# Side-chain swaps in a minibinder against Laceyella 8-oxo-dGTP diphosphatase

The starting design was a 70-residue helical minibinder that lay against 8-oxo-dGTP diphosphatase from Laceyella through its first and third helices. All structures, and every gain, loss or neutral effect reported here, were computational estimates rather than measurements.

Target sequence: MLDVECRYTMCFIKKNDEILLLNREKSAWMGRWNGLGGKIEPGETPLESALREVKEEAGLHLEKMDCRGRLIWILEDGKRGGMHLYWAELPADRTCPTPAKTDEGILDWKPITWILHPENKGMSVNVVKCLPFLLADEKQHLFQLHWRGEELIAFDHAELSD

Starting design: MKRKSKFSRSTFKFIYKLVQALIKKIQKKGLGNEKLGKLWKIFRKLKKSGNLKKLVKLYVKLREKFEKNQ

Predicted starting complex, target first:
């Protein structure tokens, strides 16, 4: 088991058959659609960070989010990092109009079928690899992505025990 | 299985169509699994069972195969 400090959060907000995504202006994945979230600030728990980021990026004031585990990246030099994964579902009548220009980039509701379409080149690899499993059950998961430069060379997934 | 949610049925239908499209693309490009007939049988059985976890695992595997051969 790898001991990895997860300094980030990634949040999936679902309403109906759509996921709220952000196309960031300053990320390593600039020009690609990602979940909401960011770096955990000093003194924050991961949940506090997730709630803050969703408020800042989308104007959504959520009282809770479900922890869905972690996503770890492992680089070819052995360096590692990670994200805590969070999930929330909104009622169908909850208003959050998009597309919207934000300080972080462009916010938009995207259909799951579009997100997961095999020919879609606009998605973060992290999203495409983890979202199918998050849709399938409410357990916590461990995702491990192994990278060689910009090439994903291996992907591992496990459900975390109760 | 735990409780079924409403979105699980809708999600199953969407992923099922995506997997079907992936199998067809793999077959058409000649990037076939040597046991393509067995793949179609497994896929059809998933429609009857409604097992979203197995369907998702199949989706991920097939997508990875498709991406490696582009």
């Amino acid at each position: 088991m790898l001991d990895v400090e997860c300094r980030y959060t990634m949040c999936f907000i679902k309403k109906n058959d759509e996921i709220l995504l952000l196309n960031r202006e300053k990320s390593a994945w600039m020009g690609r659609w990602n979940g909401l979230g960011g770096k955990i600030e000093p003194g924050e728990t991961p949940l506090e960070s997730a709630l803050r980021e969703v408020k800042e990026e989308a104007g959504l004031h959520l009282e809770k989010m479900d922890c869905r585990g972690r996503l770890i990246w492992i680089l070819e030099d052995g360096k590692r990092g990670g994200m805590h994964l969070y999930w929330a579902e909104l009622p169908a009548d909850r208003t959050c109009p998009t597309p919207a220009k934000t300080d972080e980039g462009i916010l938009d509701w995207k259909p799951i079928t579009w997100i997961l379409h095999p020919e879609n080149k606009g998605m973060s690899v992290n999203v495409v690899k983890c979202l199918p499993f998050l849709l399938a059950d409410e357990k916590q998961h461990l995702f491990q992505l192994h990278w060689r430069g910009e090439e994903l060379i291996a992907f591992d997934h496990a459900e975390l025990s109760d | 299985m735990k409780r079924k949610s409403k979105f699980s049925r809708s999600t199953f239908k969407f992923i099922y169509k995506l997997v079907q499209a992936l199998i067809k693309k793999i077959q058409k490009k000649g990037l076939g699994n040597e046991k393509l007939g067995k793949l179609w049988k497994i896929f059809r059985k998933l429609k009857k069972s409604g097992n979203l976890k197995k369907l998702v695992k199949l989706y991920v595997k097939l997508r990875e195969k498709f991406e490696k051969n582009q």

The binder's first helix ran from target Asp17 past target Leu116 to Glu119. Its third helix covered target Pro132, Phe133 and Ala136, and hydrogen-bonded to the target backbone at Leu116 and His117. Each mutant was built on the running best and compared with it; swapped residues always belong to the binder.

## Tyrosine at 15, 18 and 57

Tyrosine went in place of Ile15, Leu18 and Lys57. Leu18 had rested on target Leu116 and His117, while Ile15 grazed target Leu116 and Lys57 grazed target Phe133. The mutant was expected to reduce affinity sharply. No reliable pose emerged, so no single swap could be blamed.

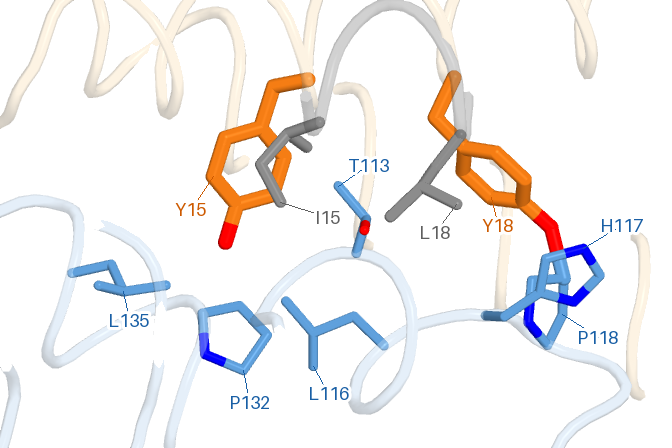
Tyrosine in place of Leu18 and Ile15 near target Leu116, His117 and Leu135, with old side chains gray, new ones orange and target residues blue. Here and below, any dashes link polar atoms that lie close in one sampled model; a bond that most other predictions lack is treated as absent in the text.

## Isoleucine at 11 and 60, leucine at 56

Isoleucine went in place of Thr11 and Val60, and leucine in place of Val56. Thr11 had touched target Leu135, and both valines had covered target Pro132 and Phe133. These swaps were expected to hurt. The pose shifted: Ile11 moved to target Asp17 and Ile112, Leu56 left the proline and phenylalanine, and Ile60 lost target Phe155. The added bulk may have fitted poorly.

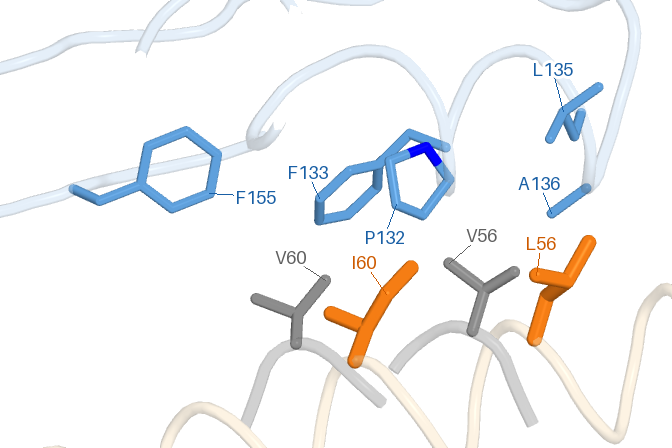
Leucine in place of Val56 and isoleucine in place of Val60, by target Pro132, Phe133 and Ala136.

## Lysine at 14

Lysine went in place of Phe14, which had lain against target Asp17 and Thr113. An enhancement in affinity was expected, and this mutant became the running best. The lysine kept both contacts and added a salt bridge to the aspartate, suggesting that this polar patch preferred a polar partner to a phenyl ring.

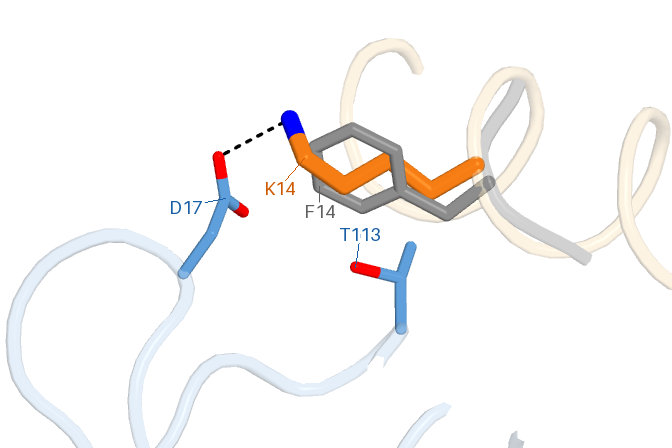
Lysine in place of Phe14, beside target Asp17 and Thr113.

## Tyrosine at 7

Tyrosine was put in place of Phe7, a loop residue that only brushed target Lys14. Affinity was expected to stay about level. The new ring merely skimmed target Lys14 and Glu89, probably too peripheral to matter.

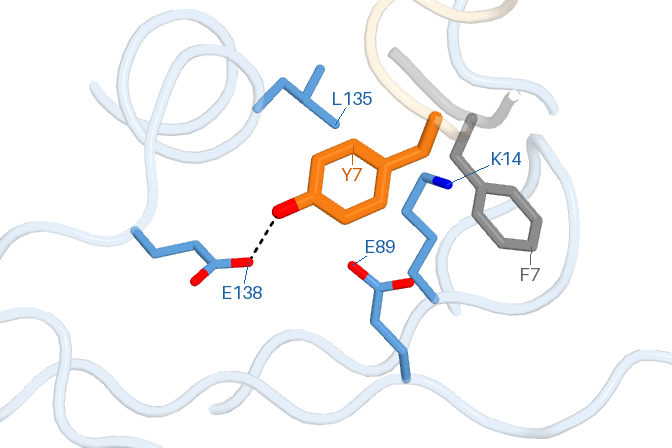
Tyrosine in place of Phe7, near target Lys14 and Glu89.

## Serine at 18

Serine went in place of Leu18, which had leaned on target Leu116 and His117. This was expected to hurt badly. Serine reached only the leucine, and binder Arg63 came off target Pro118. A small polar side chain apparently left too much of this surface uncovered.

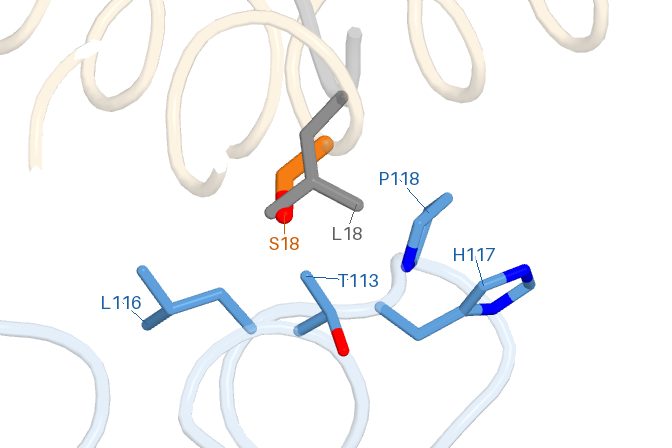
Serine in place of Leu18, facing target Leu116 and His117.

## Tyrosine at 66

Tyrosine was tried in place of Phe66, which had sat on target Pro118. Little change in affinity was expected. The tyrosine hydrogen-bonded to target Glu119 but gave up the proline, possibly an even trade.

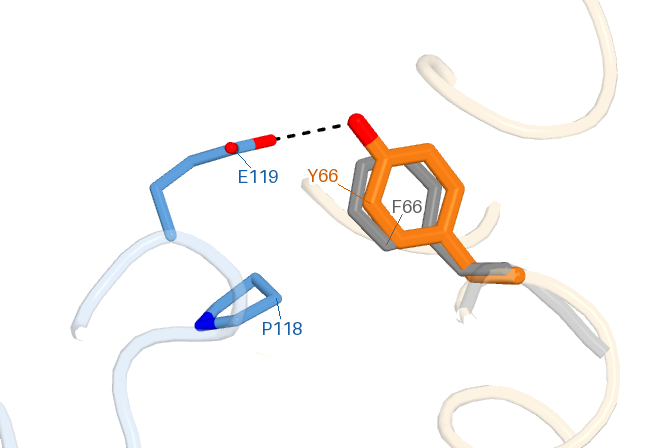
Tyrosine in place of Phe66, by target Pro118 and Glu119.

## Glutamate at 11

Glutamate went in place of Thr11, a neighbor of target Leu135. It was expected neither to help nor to hurt. A salt bridge formed with target Lys14, perhaps offset by binder Ser10 and Lys14 losing contacts with target Asp17.

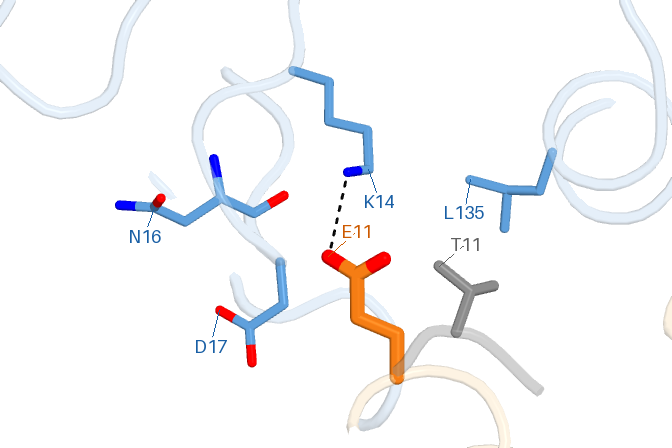
Glutamate in place of Thr11, among target Lys14, Asp17 and Leu135.

## Lysine at 10, isoleucine at 60, methionine at 63

This mutant had lysine in place of Ser10, isoleucine in place of Val60 and methionine in place of Arg63. Ser10 had hydrogen-bonded to target Asp17, Val60 had covered target Pro132 and Phe133, and Arg63 had bonded to the target backbone at Leu116 and His117. A steep reduction in affinity was expected. Ile60 kept its contacts, but Lys10 found no partner and Met63 only touched target Pro118. The lost hydrogen bonds were a plausible cause, though neither swap was tested alone.

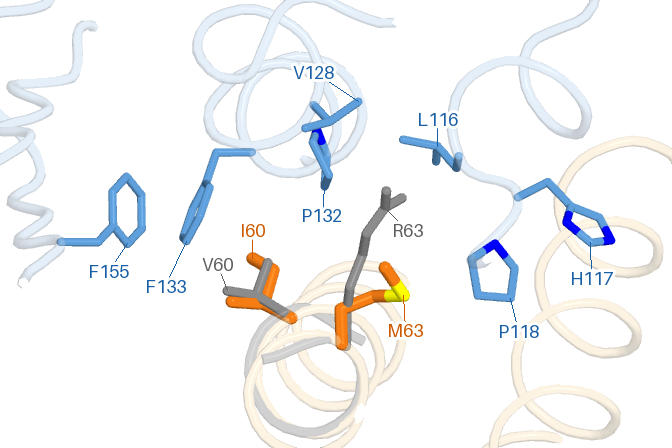
Methionine in place of Arg63 and isoleucine in place of Val60, by target Leu116, His117, Pro118 and Phe133.

## Tyrosine at 7 and 18, threonine at 14

Tyrosine went in place of Phe7 and Leu18, and threonine in place of Lys14. Phe7 had grazed target Lys14, the binder's lysine had paired with target Asp17, and Leu18 had met target Leu116 and His117. The combination was expected to help and became the running best. Tyr18 spread across target Thr113, Leu116, His117 and Pro118 and hydrogen-bonded to the Thr113 backbone. Thr14 retained only target Thr113, and Tyr7 made no lasting contact. Tyr18's wider reach may have outweighed the lost salt bridge, but it was not isolated, and the same swap had appeared in the unfavorable triple-tyrosine mutant.

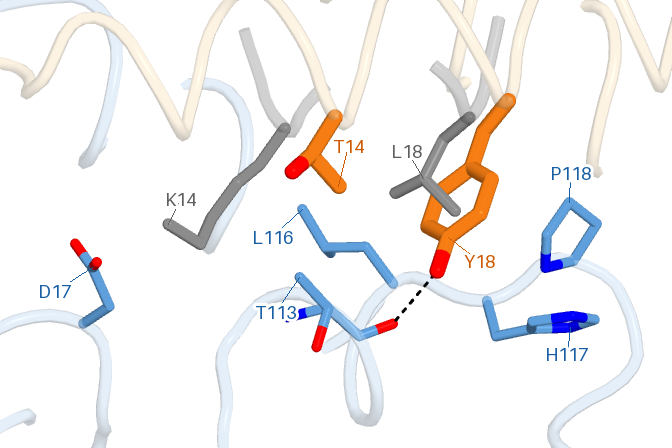
Tyrosine in place of Leu18 and threonine in place of Lys14, by target Asp17, Thr113, His117 and Pro118.

## Methionine at 21, isoleucine at 60, tyrosine at 66

Methionine went in place of Ala21, isoleucine in place of Val60 and tyrosine in place of Phe66. Ala21 had lacked a partner, Val60 had touched target Pro132, Phe133 and Phe155, and Phe66 had skimmed target Pro118 and Glu119. The expected effect was neutral. Met21 reached target His117 and Pro118, and Tyr66 bonded to target Glu119. Possibly cancelling these gains, Ile60 traded target Pro132 for Lys129 and binder Arg63 lost a backbone bond.

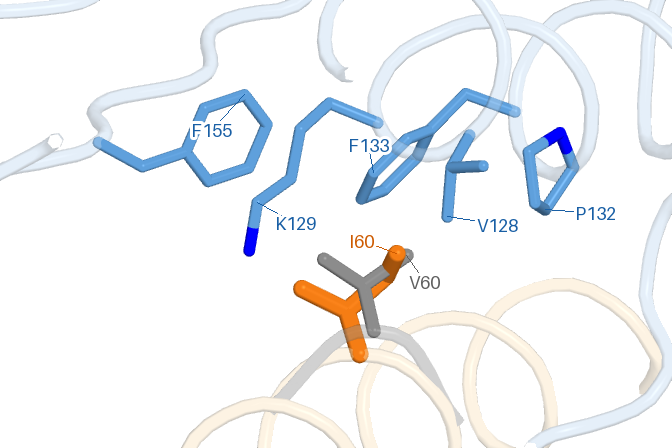
Isoleucine in place of Val60, near target Lys129, Pro132, Phe133 and Phe155.

## Aspartate at 67

Aspartate went in place of Glu67, which had hardly reached target Pro118. No real difference in affinity was expected. The shorter acid made no stable contact, and there had seemingly been little to lose.

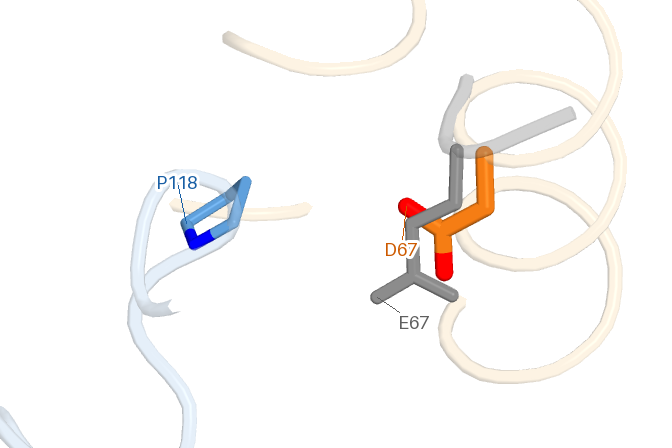
Aspartate in place of Glu67, near target Pro118.

## Asparagine at 6, phenylalanine at 59, aspartate at 67

The swaps were asparagine in place of Lys6, phenylalanine in place of Tyr59 and aspartate in place of Glu67. Lys6 had been free and Glu67 nearly so, whereas Tyr59 had lain on target Leu116 and Pro132 and hydrogen-bonded to the Leu116 backbone. Together they were expected to hurt severely. The binder shifted, Asn6 grazed the target near Asp17, Asp67 paired with target Lys129, and Phe59 lost steady contact. The missing hydroxyl was the likeliest explanation.

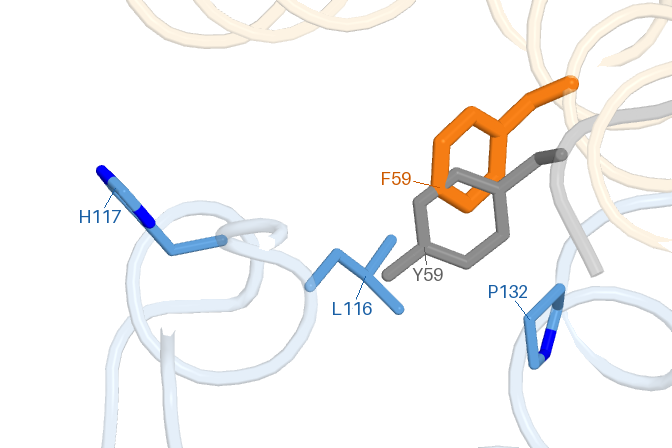
Phenylalanine in place of Tyr59, by target Leu116 and Pro132.

## Arginine at 57

Arginine went in place of Lys57, which had rested on target Phe133. Affinity was expected to remain much the same. Arginine kept that contact, so either long basic side chain seemed adequate.

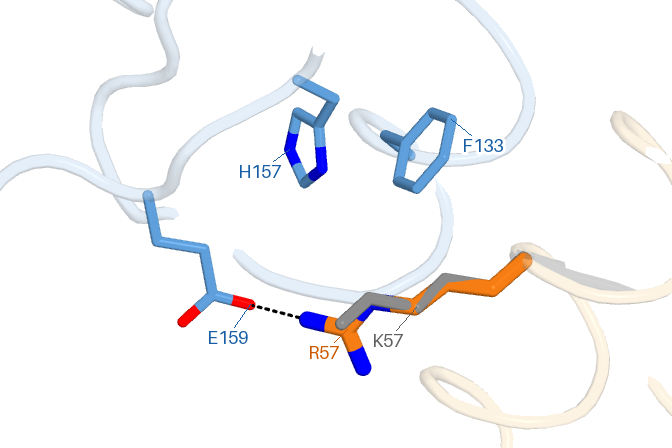
Arginine in place of Lys57, beside target Phe133.

## Methionine at 15, alanine at 18, leucine at 64

Methionine went in place of Ile15, alanine in place of Tyr18 and leucine in place of Glu64. Ile15 had touched target Leu116, Tyr18 had spanned target Thr113 to Pro118, and Glu64 had paired with target Lys129. The mutant was expected to reduce affinity. Met15 added target Leu135 and Leu64 met target Lys129 and Phe155, but Ala18 held only target Leu116, and binder Arg63 lost its backbone bonds. Shrinking position 18 probably contributed, as might the lost salt bridge.

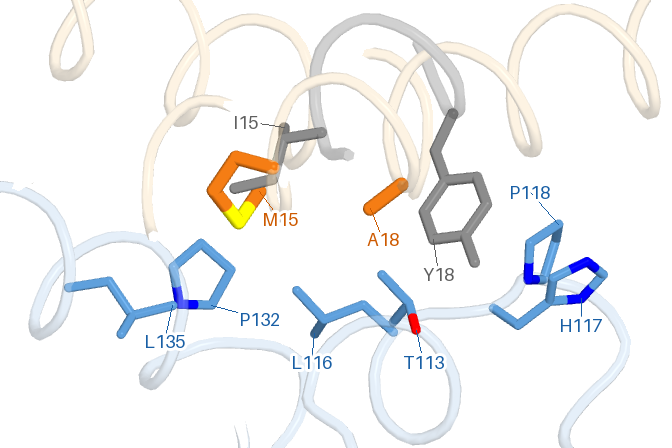
Alanine in place of Tyr18 and methionine in place of Ile15, by target Thr113, Leu116 and Leu135.

## Methionine at 59

Methionine alone went in place of Tyr59, the hydrogen-bond partner of target Leu116. The expected result was a large reduction in affinity. Met59 still touched target Leu116 and Pro132, but the bond was gone, as was binder Tyr18's bond to target Thr113. Nonpolar contact alone appeared insufficient here.

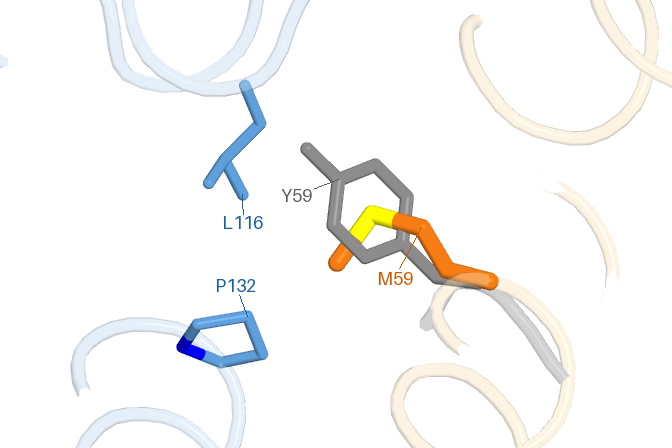
Methionine in place of Tyr59 by target Leu116 and Pro132, with the old binder laid onto the new pose.

## Isoleucine at 52, leucine at 59, arginine at 66

Isoleucine went in place of Leu52, leucine in place of Tyr59 and arginine in place of Phe66. These had respectively touched target Ala136, bonded to target Leu116 and skimmed target Pro118 and Glu119. The set was expected to hurt greatly. In a shifted pose, Arg66 paired with target Glu119, Ile52 lost contact and Leu59 touched only target Leu116. This again pointed to the tyrosine's hydrogen bond, without isolating it.

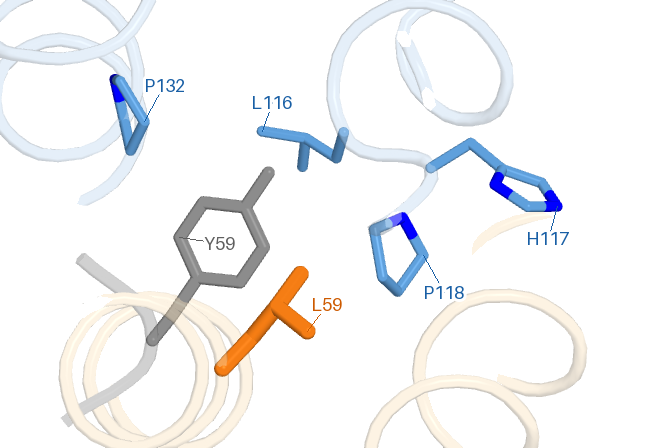
Leucine in place of Tyr59, near target Leu116 and Pro132.

## Leucine at 18 and 66, alanine at 60

Leucine went in place of Tyr18 and Phe66, and alanine in place of Val60. Tyr18 had covered target Thr113 to Pro118, Val60 had met target Pro132, Phe133 and Phe155, and Phe66 had been marginal. Affinity was expected to hold roughly steady. Leu18 retained target Thr113, Leu116 and His117, Ala60 kept only target Phe133, and Leu66 was free. Binder Glu67 gained a salt bridge to target Lys129, but the contacts did not fully explain this tolerance.

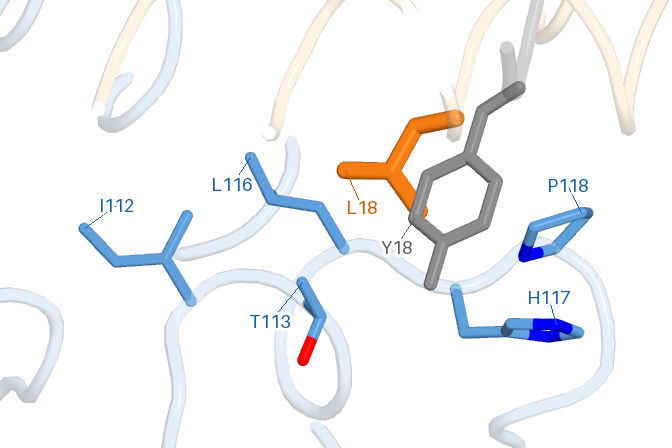
Leucine in place of Tyr18, against target Thr113, Leu116 and His117.

## The final design and what the target favored

The overall best carried tyrosine in place of Phe7 and Leu18 and threonine in place of Phe14. It was expected to bind far better than the start, with a confidently predicted interface.

Final design: MKRKSKYSRSTFKTIYKYVQALIKKIQKKGLGNEKLGKLWKIFRKLKKSGNLKKLVKLYVKLREKFEKNQ

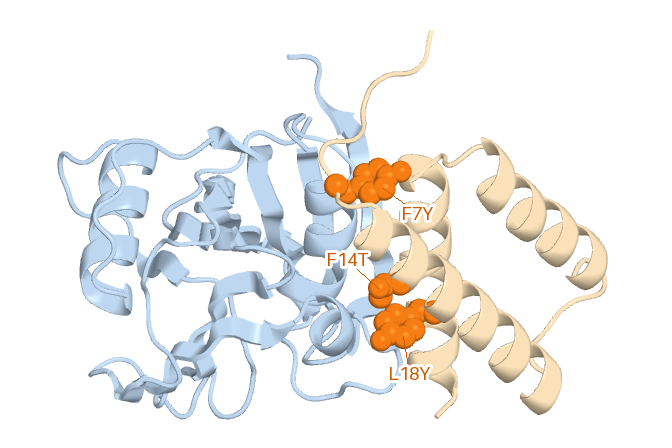
The final complex, with the target pale blue, the binder pale orange and side chains differing from the start as orange spheres.

The predictions favored tyrosine at binder position 59, hydrogen-bonded to the backbone of target Leu116; every mutant lacking it fared much worse. At binder position 18 they favored a large side chain, tyrosine or leucine, over target Leu116 and His117, and lysine or threonine appeared to suit position 14. With less direct evidence, they supported keeping binder Arg63 against the target backbone and Val56 on target Pro132 and Phe133. Binder positions 60, 66 and 67 tolerated some variation, and new polar contacts at 11 and 66 brought no clear gain. The changes to avoid were removing the Tyr59 hydroxyl, shrinking position 18 and enlarging several interface residues without room for them.